The starting design is a 93-residue helical minibinder that lays its second and third helices against a bacterial HTH luxR-type domain-containing protein. All structures and binding effects described here are predicted by computation, and none was measured.

Target: MSPEIARKVVELFRRNPPPVPLEEALTQQEIHLLRLIAEGCSYQVAGDQLKISINTVRNYIRNIYEKLQVHTKSAAVSKAMRAGLLRL

Starting binder: SAEEIERITRRFLAEHEAEFRREAERMVRELSPEEQDEAMYRLGQRGVREGLSDLERVARELGIPVTEADYLRAARMVKNHLIDLHDEVDEEQ

Predicted starting complex, target first:
């Protein structure tokens, strides 16, 4: 892989903390979706409840993971609970 | 064109689907949640590196120009696909 491509890969996976508290980084809709996921809703069920398509749910999930700097659902839920955004 | 770049990258993902799925299944079965997140970070990096190398090779063979924006878009596609795949596998468990 060329040096230029390698640099782009590094930039895509940089691990920087958000400049603001996590509750300010996530939108209300993103928090709502994450709560539904944490409660065990499938992406389809969560989309039905939020009146959005499954493609839109997937986009929200990707944005949430990027904002939280995680790569899995359980890491996203765990980080949100530790930050006080979710209660079980 | 953007459509051609997307098609090449989707073909790469389809060709490696079984391998990526087995890796995700192994992670869910064998690793703690914290270990899975680190493993997915590493799989994402590897998958993107391989996917961009494949894109560069195929595009060169076909005479298709690839811009910096095209590489970033393809990298994002690969990363997003692997995230979706792991979440799908995890939900199935």
């Amino acid at each position: 892989m060329s040096p230029e491509i390698a640099r782009k890969v590094v930039e895509l996976f940089r691990r920087n903390p958000p400049p603001v508290p996590l509750e300010e980084a996530l939108t209300q809709q993103e928090i709502h979706l994450l709560r539904l996921i944490a409660e065990g809703c499938s992406y389809q069920v969560a989309g039905d409840q939020l009146k959005i398509s499954i493609n839109t749910v997937r986009n929200y999930i990707r944005n949430i993971y990027e904002k939280l700097q995680v790569h899995t659902k359980s890491a996203a839920v765990s980080k949100a609970m530790r930050a006080g955004l979710l209660r079980l | 064109s953007a459509e051609e770049i997307e098609r090449i990258t989707r073909r790469f993902l389809a060709e490696h689907e079984a391998e990526f799925r087995r890796e995700a299944e192994r992670m869910v079965r064998e690793l703690s949640p914290e270990e899975q997140d680190e493993a997915m970070y590493r799989l994402g990096q590897r998958g993107v590196r391989e996917g961009l190398s494949d894109l560069e090779r195929v595009a060169r063979e076909l005479g298709i120009p690839v811009t910096e924006a095209d590489y970033l878009r393809a990298a994002r596609m690969v990363k997003n696909h692997l995230i979706d795949l792991h979440d799908e596998v995890d939900e199935e468990q």

The binder's second helix runs along the target's Ile5, Val9, Leu12 and Phe13 and reaches the loop at His71 and Thr72. Its third helix passes from the target's Lys8 to Arg62, Tyr65, Glu66 and Tyr43. Every change below is made in the binder and judged against the current lead, which at first is this design.

What happens with L72D, in the third helix, where the binder's Leu72 rests against the target's Lys8? The modelled interface improves, and L72D is carried forward. Asp72 keeps the contact and adds a salt bridge, so the gain probably comes from giving the lysine an opposite charge.

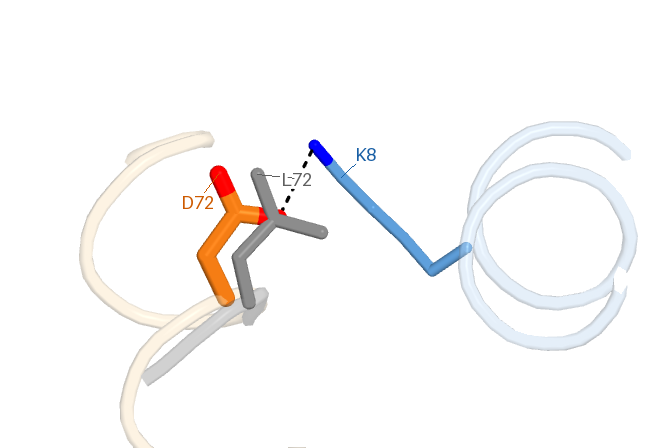
L72D beside the target's Lys8, with the old side chain gray, the new one orange and target residues blue. Only one of the repeated predictions is pictured each time, with dashes for its possible hydrogen bonds; the description keeps to bonds found in a majority of the models.

Next door, the binder's Tyr71 lies against the target's Glu4, Ile5 and Lys8, so how does Y71K fare? Predicted binding is about the same, and the current lead stays. Lys71 pairs with Glu4 and still touches Lys8 but leaves Ile5. The new salt bridge may simply offset the lost packing.

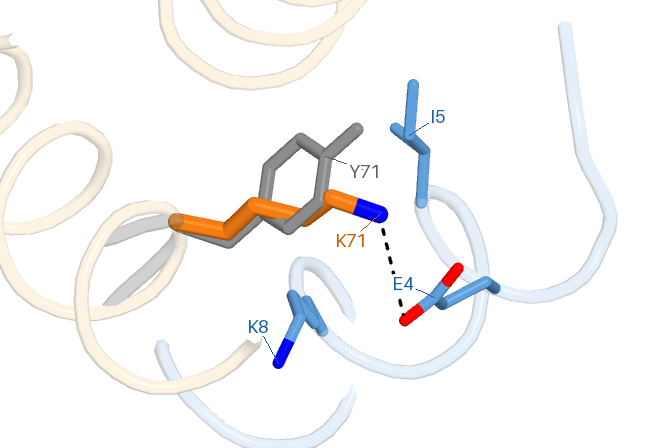
Y71K with the target's Glu4, Ile5 and Lys8.

What does R49F do in the second helix, where Arg49 touches the target's Met1? It makes no real computed difference and is not kept. Phe49 spreads over the target's Met1, Ile5, Ala6 and Val9, a seemingly good nonpolar match, and the contacts do not explain why this brings no gain.

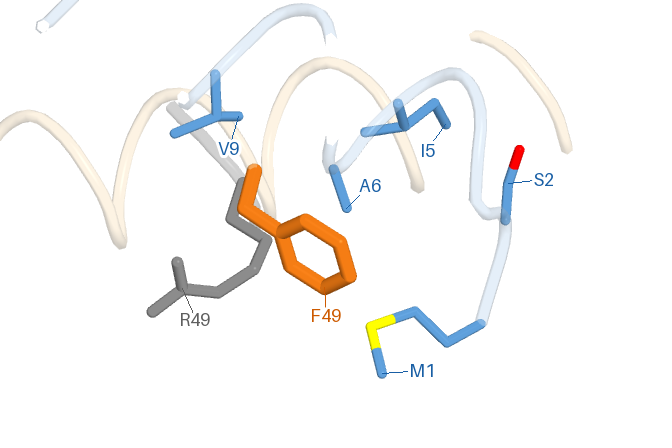
R49F with the target's Met1, Ser2, Ile5, Ala6 and Val9.

How about E38D + R49K + N80S, at positions that pair with the target's Arg15, touch Met1 and lean on Arg62, respectively? This design is a poorer predicted binder. Asp38 keeps its salt bridge and Lys49 adds Val9, but Ser80 only grazes Arg62, which also loses its salt bridge with the binder's Asp84. A looser hold on Arg62 is a plausible cause, though no change is isolated.

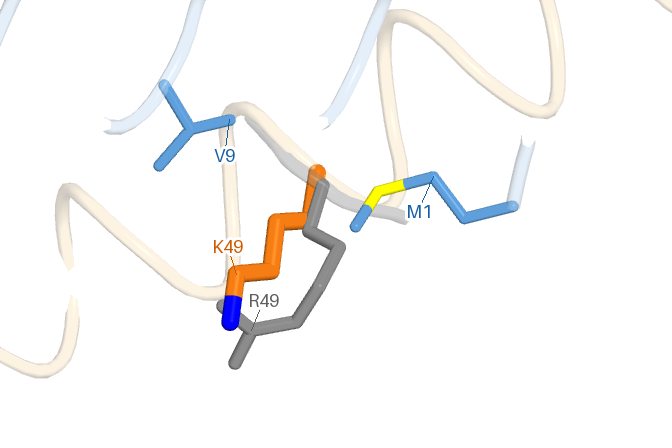
R49K with the target's Met1 and Val9.

The binder's Asp37 touches the target's Val70, His71 and Ala75 and hydrogen-bonds to the His71 and Thr72 backbone and the Thr72 side chain, while Ile83 rests on Tyr65. What follows from D37E + I83W? The pair is computed to be highly unfavorable. No reliable pose emerges, so there are no new contacts to show what went amiss with these larger side chains.

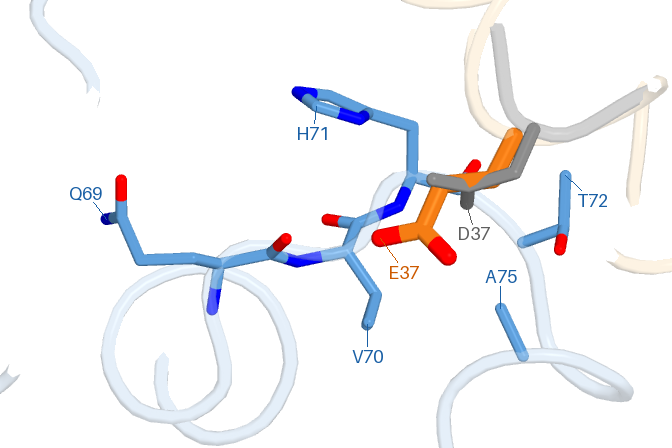
D37E, laid onto the earlier design's pose, with the target's Gln69, Val70, His71, Thr72 and Ala75.

And D37T + Y41Q, which alters the same aspartate along with a tyrosine that contacts the target's Phe13, Arg15 and His71 and bonds to the Phe13 backbone? The modelled interface deteriorates sharply, and the binder's placement becomes uncertain. Losing the carboxylate, the aromatic ring or both could be responsible.

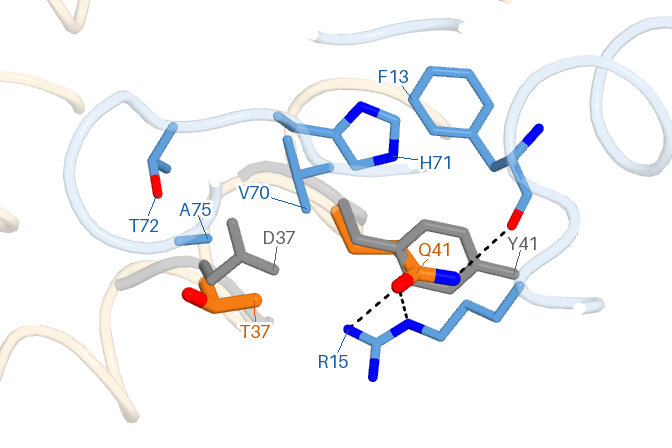
D37T + Y41Q with the target's Phe13, Arg15, Val70, His71, Thr72 and Ala75.

What comes of Q45D, where the second helix's Gln45 lies across the target's Val9 and Phe13? The change is computed to be unfavorable. Asp45 keeps Phe13 but no longer reaches Val9, which suggests that a short, charged side chain suits this nonpolar patch poorly.

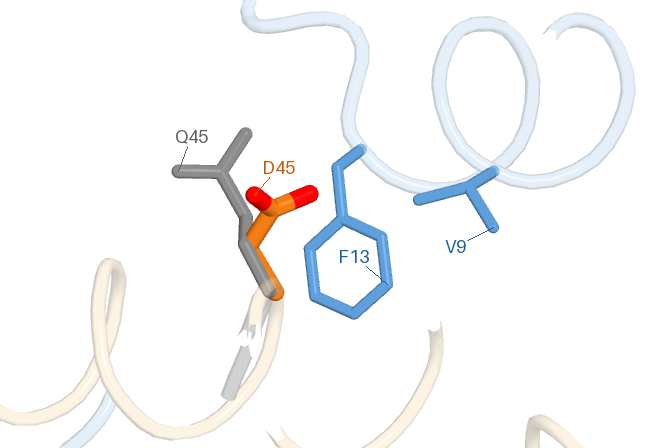
Q45D with the target's Val9 and Phe13.

How does Y41F + Q45N + E68Y turn out, replacing the tyrosine on the target's Phe13, Arg15 and His71, the glutamine on Val9 and Phe13, and a glutamate paired with Lys8? The result is a much poorer predicted binder. Phe41 keeps the packing without the backbone hydrogen bond, and Asn45 loses Val9. Tyr68 still touches Lys8 but trades the salt bridge for a hydrogen bond to the target's Glu11. These losses may add up, but their shares are unknown.

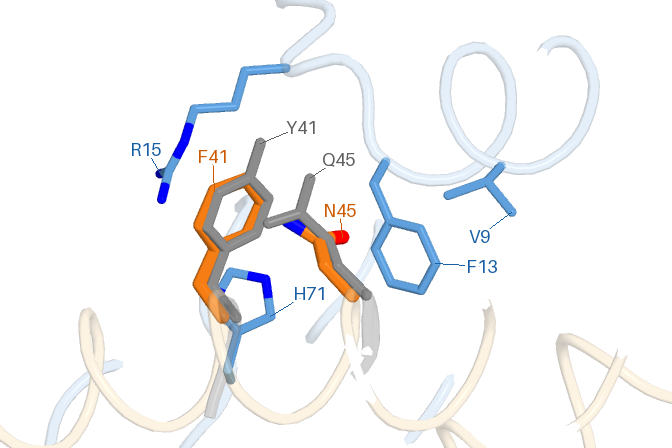
Y41F + Q45N with the target's Val9, Phe13, Arg15 and His71.

In the third helix, Ile83 sits on the target's Tyr65 and Glu91 skims Ser42 and Tyr43, so what is the effect of I83V + E91R? Predicted binding falls steeply, with no dependable pose. Valine may cover Tyr65 less well, and arginine may be unwelcome near the target's basic residues, but neither idea can be checked here.

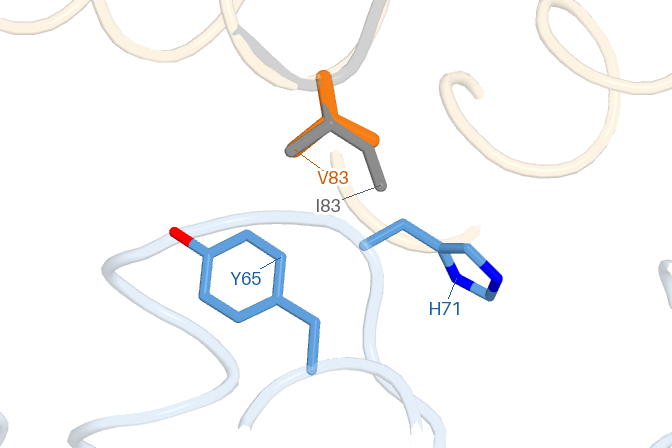
I83V, laid onto the earlier design's pose, with the target's Tyr65 and His71.

What of R49M + D90I, where Arg49 contacts the target's Met1 and Asp90 only brushes Lys73? The modelled interface deteriorates badly. Met49 touches Met1 and Val9, and Ile90 stays at the fringe of Lys73, so the contacts hardly account for the drop. Removing a negative charge near that lysine is one possible cause.

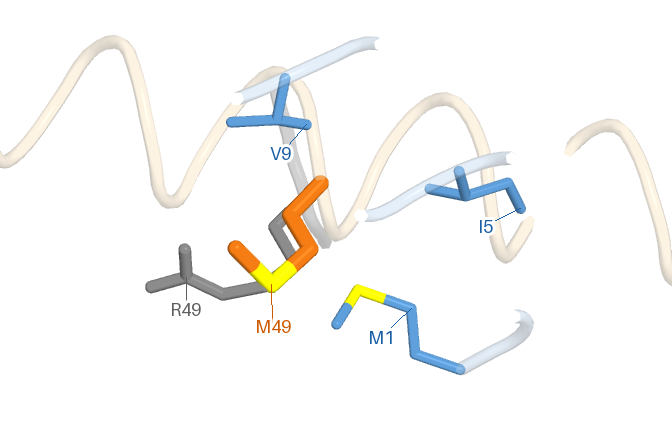
R49M with the target's Met1, Ile5 and Val9.

Where does L52K + D90H + E91A lead, given that Leu52 rests on the target's Ile5 and the two acids lie loosely by Lys73, Ser42 and Tyr43? It is computed to be strongly unfavorable, and no trustworthy arrangement is found. The design puts a charge at a nonpolar contact and strips acids from the end of the third helix, and either could be costly.

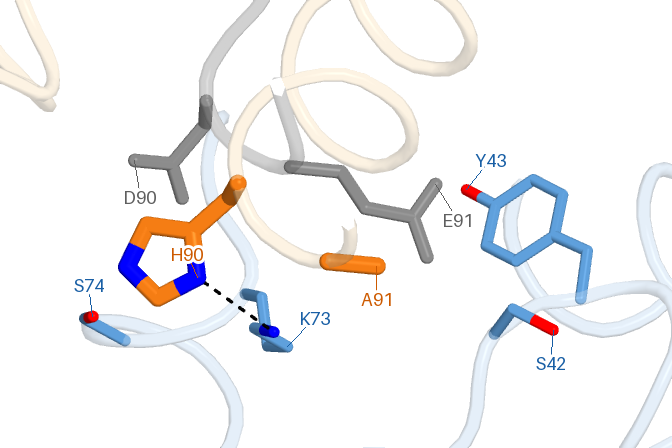
D90H + E91A with the target's Ser42, Tyr43, Lys73 and Ser74.

The binder's Gln45 covers the target's Val9 and Phe13, and Asp87 both touches and hydrogen-bonds to Tyr43 and Tyr65. How does Q45L + D87E compare? It gives a poorer predicted binder. Leu45 keeps its partners, while Glu87 keeps the hydrogen bonds but stops packing against Tyr43. The longer acid may fit less snugly, although the leucine could also contribute.

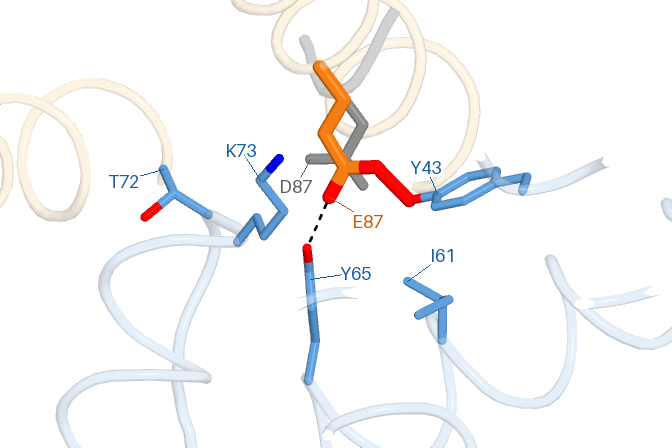
D87E with the target's Tyr43, Ile61, Tyr65, Thr72 and Lys73.

What about E38W + A75F + E91D, at the glutamate paired with the target's Arg15, an alanine just within reach of Leu12, and the glutamate near Ser42 and Tyr43? The modelled interface deteriorates severely, leaving the pose unresolved. The lost salt bridge or crowding by the new rings might explain it.

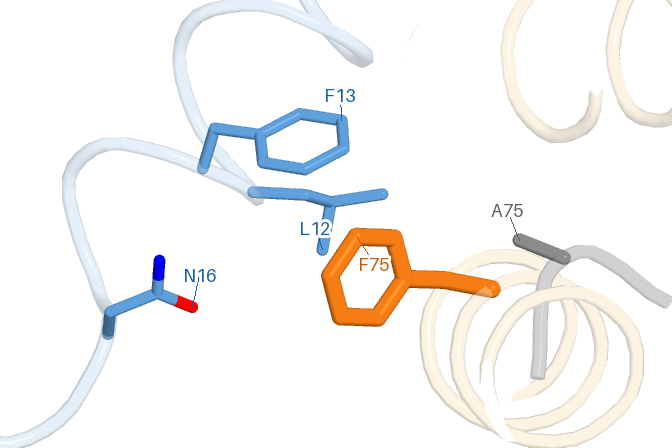
A75F with the target's Leu12, Phe13 and Asn16.

How does D37E + R76Q + D87N perform, when Asp37 holds the target's His71 and Thr72 loop, Arg76 pairs with Glu66, and Asp87 bonds to Tyr43 and Tyr65? The design is a better predicted binder and becomes the current lead, with all three changes kept. Glu37 preserves the loop contacts and adds a hydrogen bond to His71, and Asn87 holds both tyrosines without needing a charge. Gln76 makes little contact, but the binder's Lys79 takes over the pairing with Glu66, and its Asp90 now pairs with Lys73. These rearranged polar contacts may explain the gain, which cannot be assigned to one change.

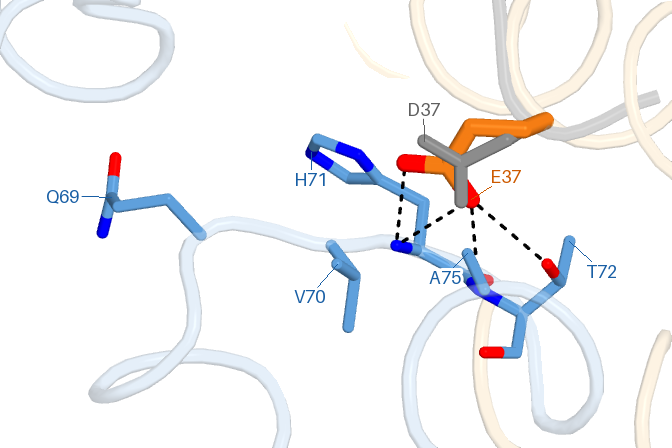
D37E with the target's Gln69, Val70, His71, Thr72 and Ala75.

What does Y41F + I83W bring, with Tyr41 against the target's Phe13, Arg15 and His71 and Ile83 on Tyr65? The modelled interface improves, and both changes join the current lead. Phe41 keeps the packing and gives up the bond to the Phe13 backbone. Trp83 spans the target's Arg62, Tyr65, Glu66 and His71 and hydrogen-bonds to His71, while the binder's Glu37 loses its added bond there. The broad indole ring is a plausible source of the gain, but it is not isolated. Both changes appeared in unfavorable designs, and I83W even did so alongside D37E, so the surrounding residues seem to matter.

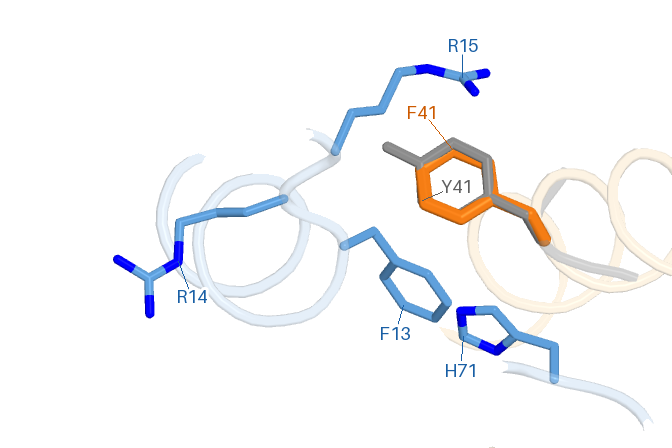
Y41F with the target's Phe13, Arg14, Arg15 and His71.

What happens with G44V, where the second helix's Gly44 only just meets the target's Phe13? The change is computed to be very unfavorable, and no credible pose remains. The helix probably passes too close to the target here to fit a branched side chain.

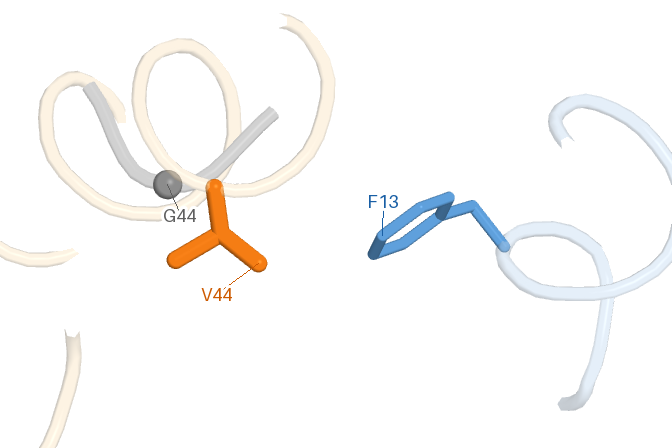
G44V with the target's Phe13.

The best design overall carries D37E + Y41F + L72D + R76Q + I83W + D87N. It is a far better predicted binder than the start, and its interface is modelled with confidence.

Final binder: SAEEIERITRRFLAEHEAEFRREAERMVRELSPEEQEEAMFRLGQRGVREGLSDLERVARELGIPVTEADYDRAAQMVKNHLWDLHNEVDEEQ

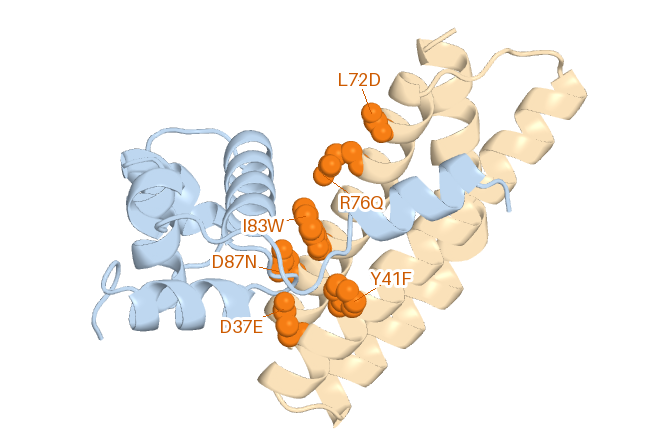
The whole final complex, with the target pale blue, the binder pale orange and side chains that differ from the start as orange spheres.

Along the target's nonpolar first helix and the loop after it, the predictions favor an aromatic ring at binder position 41, glycine at 44, glutamine's reach at 45, and nonpolar side chains at 48 and 52 against Phe13 and Ile5. They also favor acids facing the target's basic residues: binder positions 68 and 72 at Lys8, 38 at Arg15, 84 at Arg62 and 90 at Lys73. Of these pairings, only the one at 72 was tested alone.

Around the target's His71, Thr72 and Tyr65, the favored combination is a carboxylate at binder position 37 to bond with the loop backbone and tryptophan at 83. Asparagine at 87 links Tyr43 and Tyr65, while Gln76 and Lys79 engage Glu66.

The predictions argue most directly against valine at 44 and aspartate at 45. Less certainly, they discourage a charge at 52 and replacing the acids at 38, 68, 90 or 91. Extra contacts alone are no guarantee, since neither wider packing at 49 nor a new salt bridge at 71 raises predicted binding.